The target was an antibiotic biosynthesis monooxygenase from an Actinomycetes bacterium, possibly a single domain of it: MFALVVRFELRPEAVDDFDSLTSRTLAGIRADEGGTLLYVAARIADAPCSRVFMEIYSDRDAFDTHEQSSHTRRFLAERETMIESYRVEFLEPIDGKFPTW

The starting binder was a 125-residue nanobody: QVQLVESGGGSVQAGGSLRLSCAASGTTLGIQLYGWFRQAPGKEREGVAALAKASGRTYYADSVKGRFTVSLDNAKNTVYLQMNSLKPEDTALYYCAASLIGTRRALEPDKYDYWGQGTQVTVSA

Computed backbone of the complex, before any changes:
């Protein structure tokens, strides 16, 4: 598996726009990305202008496919005016229980 | 750890061109920004150009817009600075830098975690 988390610090005036962009991106992920095993966007308690994305892909090729998709390229382009900063942690899963929803 | 090695510096007459290269090695997967900085004698280090790895977005200092182009060869982990229409004012030690943090303040030196040793560019009148 290929896994990462991203922490975004958002410009306060852009929080709603970022959440909307995220929802439109997730629509494409649900429709087109069979290799994306987990993609969750989350709020952080007591940090209203921060978001964490949790992402798991079946392999590196699935991650590369996600990055090259039109909905992801749109996300990467449009988020530039919405974010102050972001940090990515690339992960090697050592154990877990996956949702069955 | 990330290591950065610049090359391609040298001397050229005004109006000429140079292409700087910066080879990145080590744990490069987490790099979000590559930047080019320069420092002339008696001056502060200043941001010249930067590239966001994920989006491909580029940033340029006003003094170099239209003359310099930053690019990335992701397969080689090598970032380039194409410098055209060089002026004597471009004479400086040029540094490659990399950051683990993505930010729209991509030309600020304090945003960068890793630095190369620098390559000298000299532009004669």
């Amino acid at each position: 598996m290929f896994a990462l988390v991203v922490r975004f610090e958002l410009r306060p005036e852009a929080v709603d726009d970022f959440d909307s962009l995220t929802s439109r991106t997730l629509a494409g992920i649900r429709a087109d990305e069979g290799g994306t095993l987990l993609y969750v966007a989350a709020r952080i308690a007591d940090a209203p202008c921060s978001r964490v994305f949790m992402e798991i892909y079946s392999d590196r090729d699935a991650f590369d496919t996600h990055e090259q998709s039109s909905h992801t390229r749109r996300f990467l382009a449009e988020r530039e005016t919405m974010i102050e900063s972001y940090r990515v942690e690339f992960l090697e899963p050592i154990d877990g229980k996956f949702p069955t929803w | 750890q990330v290591q950065l090695v610049e090359s391609g510096g040298g001397s050229v007459q005004a109006g000429g061109s140079l292409r700087l290269s910066c080879a990145a090695s080590g744990t490069t997967l987490g790099i979000q920004l590559y930047g080019w900085f320069r420092q002339a004698p008696g001056k502060e280090r200043e941001g010249v150009a930067a590239l966001a790895k994920a989006s491909g977005r580029t940033y340029y200092a006003d003094s170099v817009k239209g003359r310099f182009t930053v690019s990335l060869d992701n397969a080689k982990n090598t970032v380039y600075l194409q410098m055209n229409s060089l002026k004597p004012e471009d004479t400086a030690l040029y540094y490659c830098a990399a950051s683990l943090i993505g930010t729209r303040r991509a030309l600020e030196p304090d945003k960068y975690d890793y630095w190369g040793q620098g390559t000298q560019v000299t532009v004669s009148a």

The site centred on a strand of the target running from Glu84 to Phe90, beside a helix carrying Leu76, Arg79 and Glu80, with Arg11 and Ile83 in nearby loops. The binder's CDR1 and CDR3 met the strand, while CDR2 faced the helix. Residues are numbered sequentially along each chain, not by an antibody scheme. Every structure and every effect on binding here came from computation, not experiment.

Under p.Ser55Trp, the binder's predicted affinity moved downward. Ser55, in CDR2, had rested against the target's Leu76 and hydrogen-bonded to its Glu80. Tryptophan lacks that hydroxyl and needs far more room, either of which might have mattered, but the variant could not be placed reliably enough to tell. The starting binder remained the best design so far.

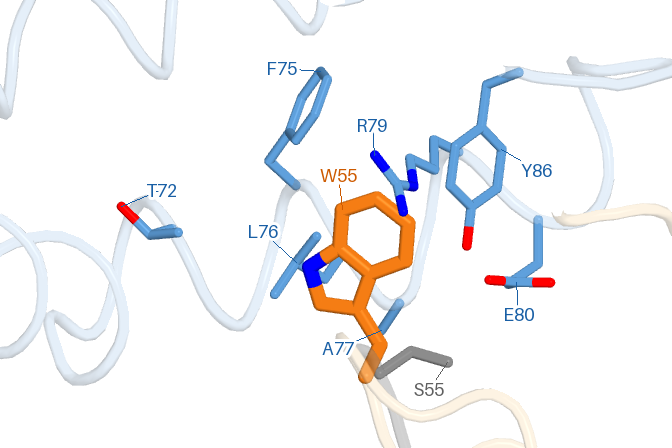
The p.Ser55Trp variant laid onto the earlier design's pose near the target's Leu76, Arg79 and Glu80, with the old side chain gray, the new one orange and target residues blue. Only one of the repeated predictions is pictured each time, with dashes for its possible hydrogen bonds; the text goes by what most predictions agree on, which may be fewer bonds.

With p.Tyr59Phe + p.Gly102Gln, binding dropped sharply, per the model. The binder's Tyr59, in CDR2, had hydrogen-bonded to the target's Glu80, and its Gly102, in CDR3, had bonded backbone to backbone with the target's Tyr86. The edits removed a hydroxyl at the first spot and added a side chain at the second. No dependable pose emerged, and their effects could not be separated.

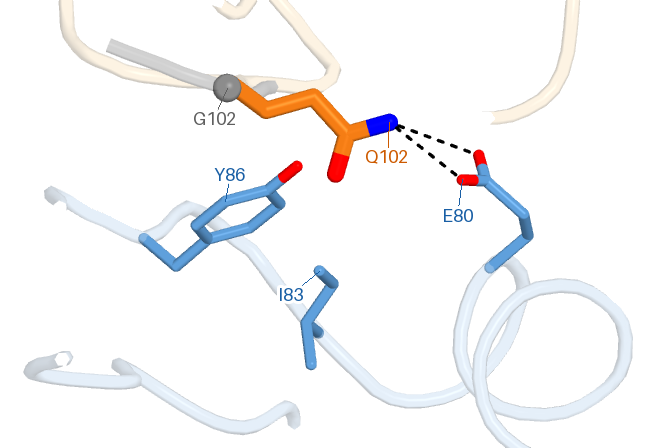
Close-up of p.Gly102Gln with the target's Glu80, Ile83 and Tyr86.

Once p.Tyr59Met + p.Gly102Lys was introduced, the binder was predicted to hold the target far more loosely. Methionine could not stand in for tyrosine's hydroxyl at Glu80, and lysine brought a long, charged chain to the point where the backbones met. With the pose uncertain, neither could be singled out.

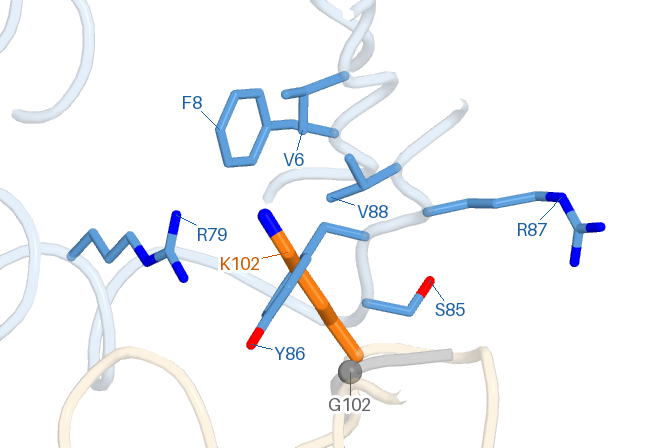
The variant carrying p.Gly102Lys laid onto the earlier design's pose, among the target's Ser85, Tyr86, Arg87 and Val88.

The modelled complex with p.Leu29Tyr + p.Thr103Asn was about as tight as with the best design so far. In CDR1, tyrosine lay against the target's Phe2 and Phe90, as leucine had. In CDR3, asparagine gave up threonine's hydrogen bond to the target's Glu84 backbone and leaned on Ser85, while the binder's Arg104 settled against Glu84. These looked like even trades, and the edits were not kept.

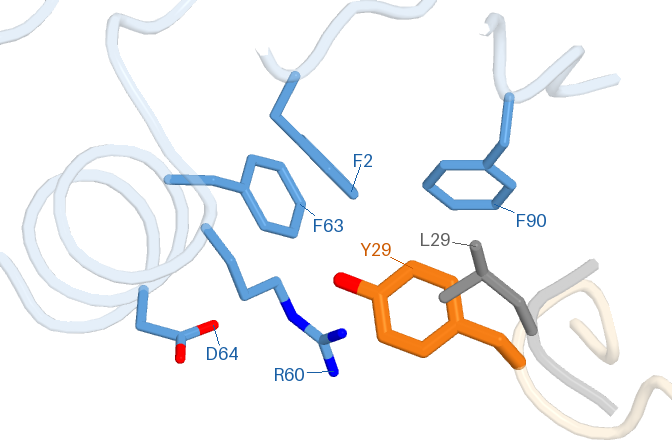
Close-up of p.Leu29Tyr with target residues including Phe2, Arg60 and Phe90.

Under p.Gln32Phe + p.Gly102Tyr + p.Thr103Ala, expected affinity declined. Gln32, in CDR1, had nestled against the target's Tyr86 and Val88, and the other two residues had bonded to the strand's backbone. Two new rings may have crowded this stretch, and alanine had no hydroxyl to offer Glu84, but there was no trustworthy structure to confirm either idea.

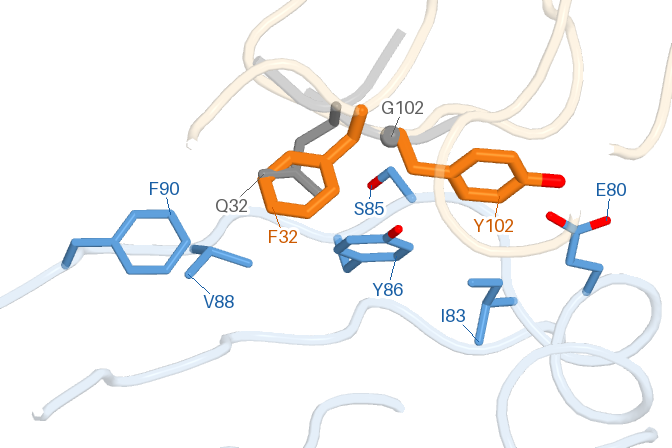
Close-up of p.Gly102Tyr and p.Gln32Phe with target residues including Ile83, Tyr86 and Val88.

Next came p.Gly30Arg + p.Gln32Tyr + p.Thr103His, and modelled binding fell steeply. The binder's Gly30, in CDR1, had only grazed the target's Phe90. All three edits enlarged residues facing the strand, and the pose became unreliable. An aromatic ring at position 32 had now featured in two setbacks, though never alone.

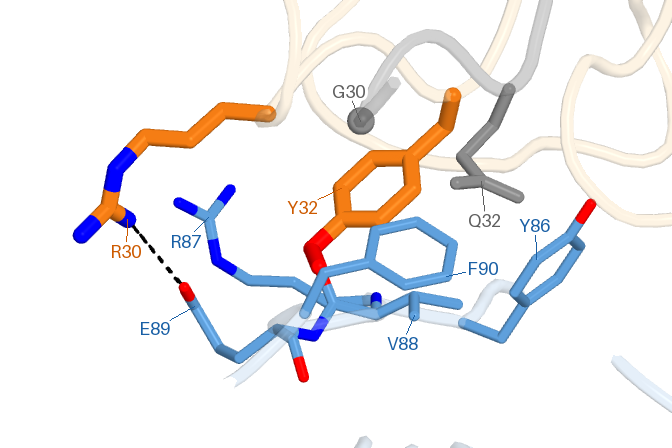
Close-up of p.Gln32Tyr and p.Gly30Arg along the target's strand from Tyr86 to Phe90.

Carrying p.Gln32Met + p.Ser55Tyr + p.Arg104Asn, the binder was expected to bind much more loosely. Its Arg104 had formed a salt bridge with the target's Glu84, despite lying near the like-charged Arg11, and neutral asparagine could not do the same. Tyrosine at 55 echoed the bulk of the earlier tryptophan. Both were plausible causes, as was the change beside Tyr86 and Val88, but no clear pose was found.

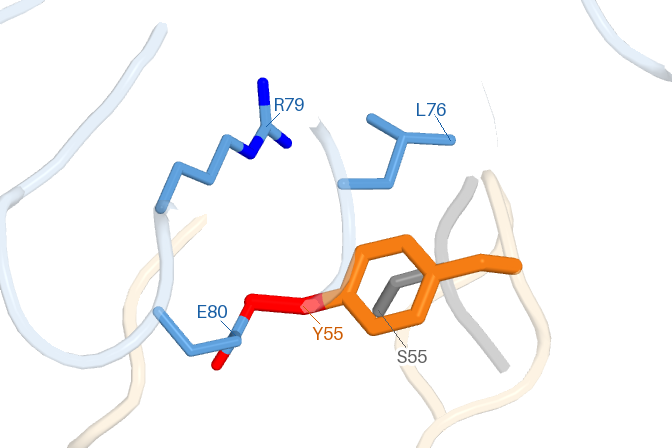
Close-up of p.Ser55Tyr with the target's Leu76, Arg79 and Glu80.

The complex bearing p.Gly102Thr alone was predicted to be far looser than with the best design so far. This showed that position 102 could cause a large loss by itself. Threonine branches right beside the main chain, which may have disturbed the backbone pairing with the target's Tyr86, although the pose was too uncertain to show it.

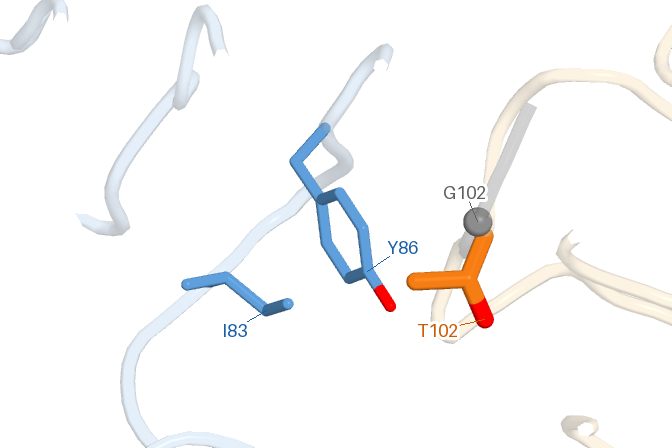
Close-up of p.Gly102Thr with the target's Ile83 and Tyr86.

Under p.Arg105Ile, computed affinity hardly moved. This CDR3 arginine had made a salt bridge with the target's Glu84, whereas isoleucine found no lasting partner, and the binder's Ser55 also slipped away from Leu76. The bridge appeared dispensable, perhaps because the neighbouring Arg104 already paired with the same glutamate. The edit was left behind.

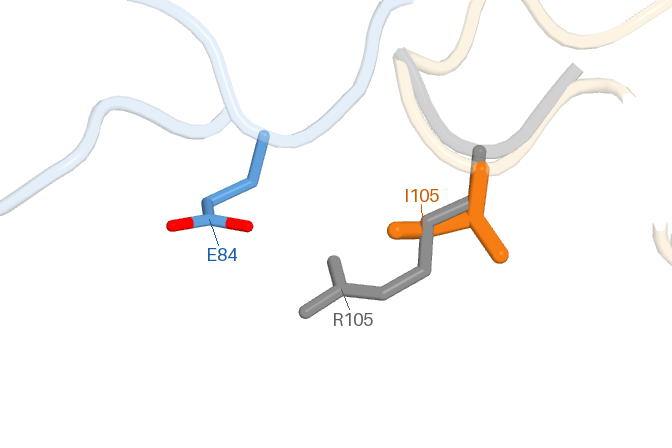
Close-up of p.Arg105Ile with the target's Glu84.

When p.Gly102Leu + p.Thr103Val was tried, binding dropped heavily, per the model. Valine has roughly threonine's shape but cannot use its side chain to hydrogen-bond to the target's Glu84 backbone. Since an earlier variant had lost that bond without apparent cost, leucine beside the target's Tyr86 seemed the likelier cause. No convincing pose was available to check.

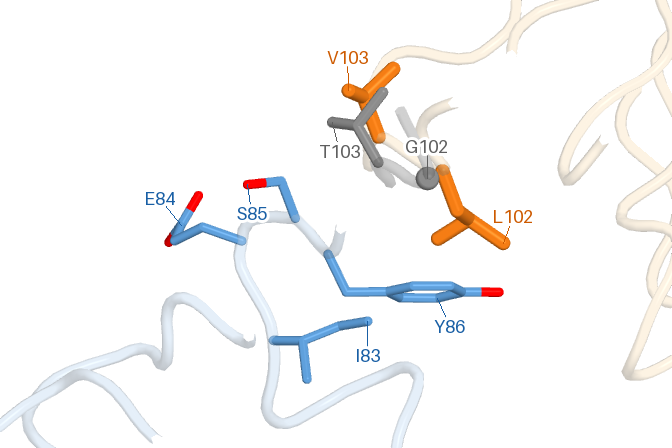
Close-up of p.Gly102Leu and p.Thr103Val with the target's Ile83, Glu84, Ser85 and Tyr86.

With p.Leu29Gly + p.Gly102Asn in place, the binder was predicted to bind more loosely. Glycine abandoned the target's Phe2 and Phe90, while asparagine kept the backbone bond to Tyr86 and also rested against that residue. The pose shifted. The binder's Gly30 gained a hydrogen bond to Arg87, and its Gln32 left Tyr86 to touch Arg87 and bond to the Val88 backbone. Its Ser55 lost both Leu76 and Glu80. The new contacts apparently did not make up for those lost at either end of the site.

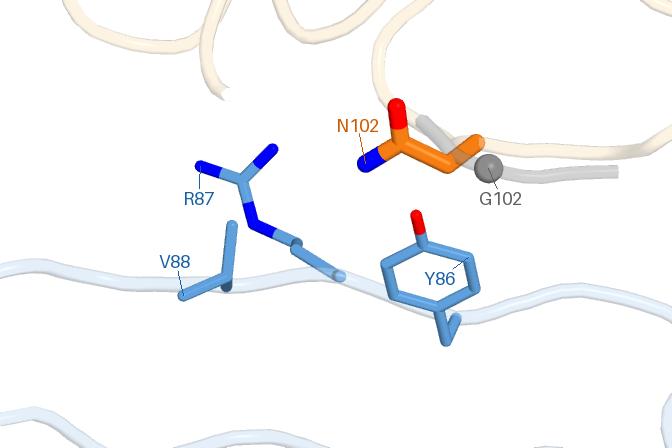
Close-up of p.Gly102Asn with the target's Tyr86, Arg87 and Val88.

The complex with p.Tyr59Leu was likely no tighter or looser than with the best design so far, so the edit was not retained. The hydrogen bond to the target's Glu80 vanished, and leucine made no consistent contact in its place. That bond therefore seemed optional, which pointed toward position 102 as the trouble in the earlier variants that changed both residues.

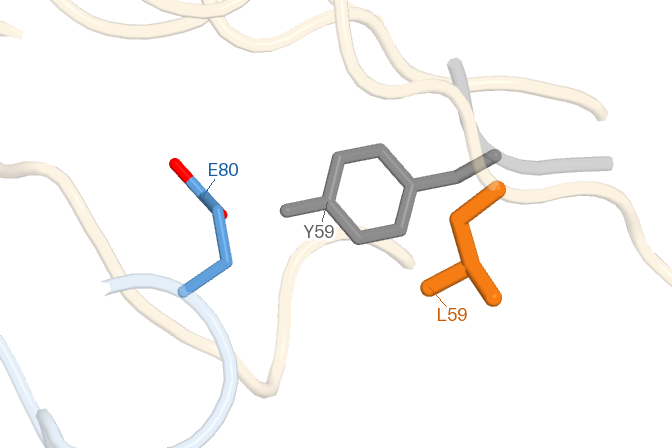
Close-up of p.Tyr59Leu with the target's Glu80.

Under p.Leu29Phe + p.Gly102Lys + p.Arg105Phe, predicted affinity fell a long way, and the binder could not be positioned with confidence. The edits affected its contacts with the target's Phe2 and Phe90, Tyr86, and Glu84, respectively. A ring at 29 and the loss of Arg105 had each been tolerated before, so suspicion fell on lysine at 102, now part of a second large loss.

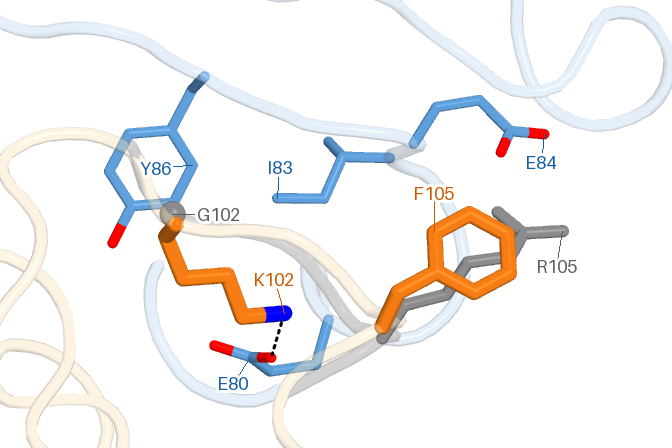
Close-up of p.Gly102Lys and p.Arg105Phe with the target's Glu80, Ile83, Glu84 and Tyr86.

With p.Tyr59Asn + p.Ile101Gln, modelled binding held steady. Asparagine dropped the hydrogen bond to the target's Glu80. In CDR3, Ile101 had lain against the target's Arg87, whereas glutamine only brushed Tyr86 and Arg87. Elsewhere, the binder's Gln32 gained a hydrogen bond to Tyr86, its Arg104 moved against Arg11 and Ile83, and its Ser55 left Leu76. Gains and losses seemed to cancel, and neither edit was kept.

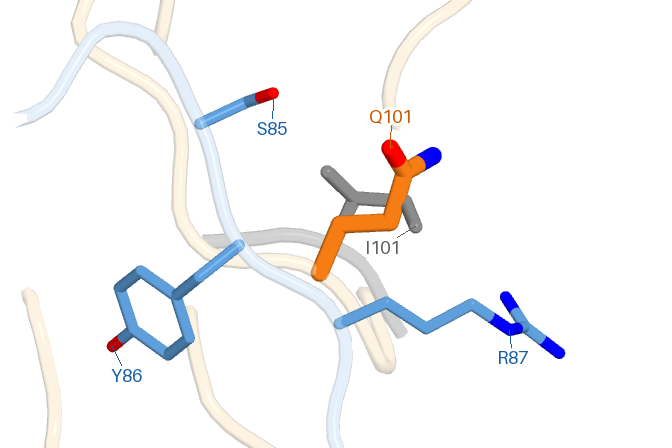
Close-up of p.Ile101Gln with the target's Ser85, Tyr86 and Arg87.

Given p.Leu29Phe + p.Ile101Asp, the binder was expected to bind much as before. Phenylalanine kept the target's Phe2 and Phe90 and also reached its Arg60. Aspartate formed a salt bridge with Arg87, and the binder's Arg104 drew against Glu84. The added contacts brought no evident gain, possibly because a salt bridge must repay the cost of pulling charges out of water. The starting binder was still the best design so far.

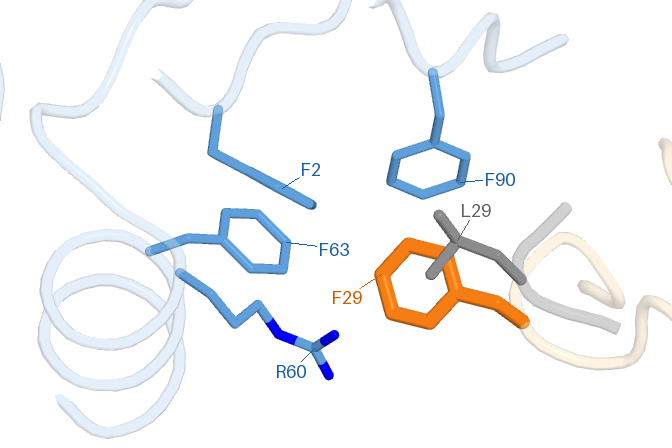
Close-up of p.Leu29Phe with the target's Phe2, Arg60, Phe63 and Phe90.

The complex with p.Gly30Arg + p.Gly102Trp was predicted to be tighter, and this variant became the best design so far. Where glycine had skimmed the target's Phe90, Arg30 made a salt bridge with Glu89, though it also came near the positive Arg87. Trp102 preserved the backbone bond to Tyr86 and spread across Glu80, Ile83, Glu84, Ser85 and Tyr86. The binder's Arg57 gained a salt bridge with Glu80, and its Arg104 pressed against Arg11 and Glu84.

Size alone thus could not explain the earlier losses involving position 102. Tryptophan's broad, flat ring may have covered enough surface to pay for replacing glycine where other side chains had not. Neither edit was tested alone, however, so the credit belonged to the pair.

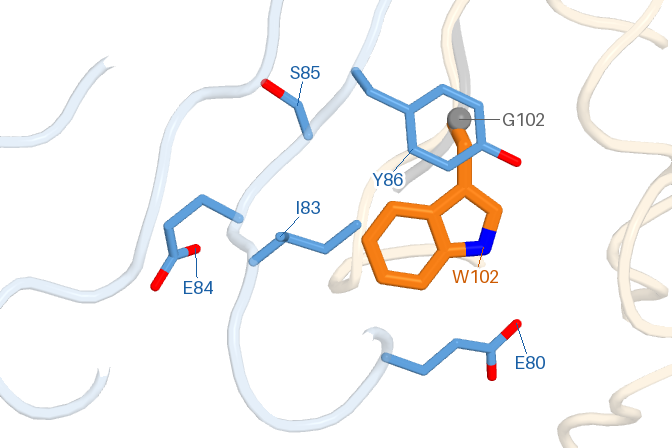
Close-up of p.Gly102Trp with the target's Glu80, Ile83, Glu84, Ser85 and Tyr86.

Under p.Arg57Asn, added to that design, predicted affinity moved upward. This CDR2 arginine had leaned on the target's Glu80 and formed a salt bridge with it, and asparagine made a hydrogen bond instead. The contacts did not make the gain obvious, though a shorter side chain gives up less freedom on binding and may have fitted better with Trp102 also touching Glu80. The edit was carried forward.

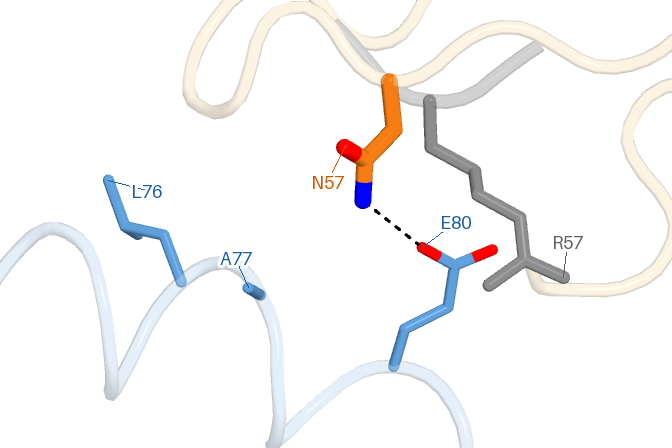
Close-up of p.Arg57Asn with the target's Leu76, Ala77 and Glu80.

With p.Leu29Tyr + p.Gln32Leu + p.Leu100Glu, binding rose, per the model, and all three edits were kept. Tyr29 lay against the target's Phe90 as leucine had, and Glu100, in CDR3, only grazed Arg87, also like its predecessor. Leu32 retained Tyr86 and Val88 and added Arg87. A nonpolar side chain plausibly suited that largely hydrophobic patch better than glutamine, but its contribution was not isolated.

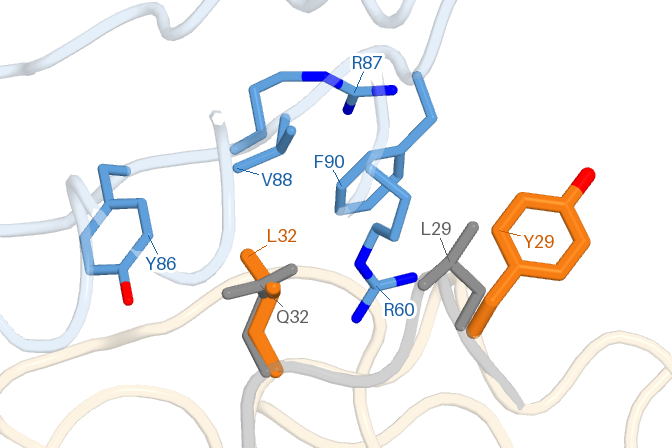
Close-up of p.Gln32Leu and p.Leu29Tyr with the target's Arg60, Tyr86, Arg87, Val88 and Phe90.

That variant was the best overall, with a confidently modelled interface and predicted binding far better than at the start. It combined p.Leu29Tyr + p.Gly30Arg + p.Gln32Leu + p.Arg57Asn + p.Leu100Glu + p.Gly102Trp.

Its sequence was: QVQLVESGGGSVQAGGSLRLSCAASGTTYRILLYGWFRQAPGKEREGVAALAKASGNTYYADSVKGRFTVSLDNAKNTVYLQMNSLKPEDTALYYCAASEIWTRRALEPDKYDYWGQGTQVTVSA

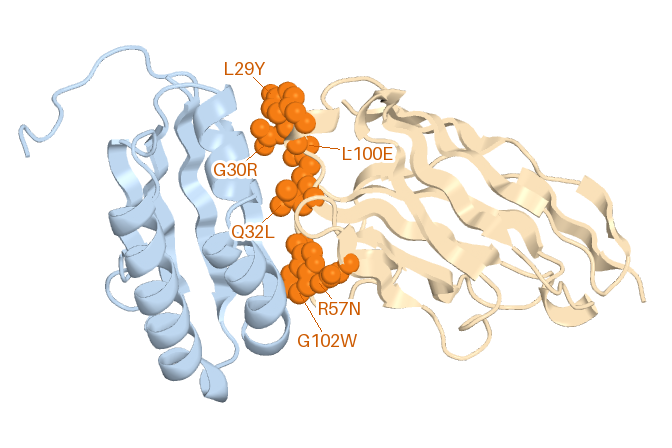
The whole final complex, with the target pale blue, the binder pale orange and the side chains that differ from the start as orange spheres.

For this target, the predictions favored a binder that paired its backbone with the strand, through position 102 at Tyr86 and position 104 at Glu84. Tryptophan at 102 covered the surface between strand and helix, and arrived together with an arginine at 30 that reached Glu89. The rest of the strand was served by a large hydrophobic or aromatic residue at 29 for Phe90, leucine at 32 for Tyr86 through Val88, and arginine at 104 for Glu84. At the helix, the predictions favored small polar partners for Glu80, namely serine at 55 and asparagine at 57. Positions 59, 101, 103 and 105 accepted some substitutions with little net effect, at least in the starting binder.

The predictions argued most directly against threonine at 102 and tryptophan at 55. Variants with glutamine, lysine, leucine, asparagine or tyrosine at 102, rings at 32, tyrosine at 55, glycine at 29 or asparagine at 104 also fared worse, though always alongside other edits. Salt bridges alone were a poor guide to modelled binding, since one was added and another removed to little effect, and trading one for a neutral hydrogen bond improved the design.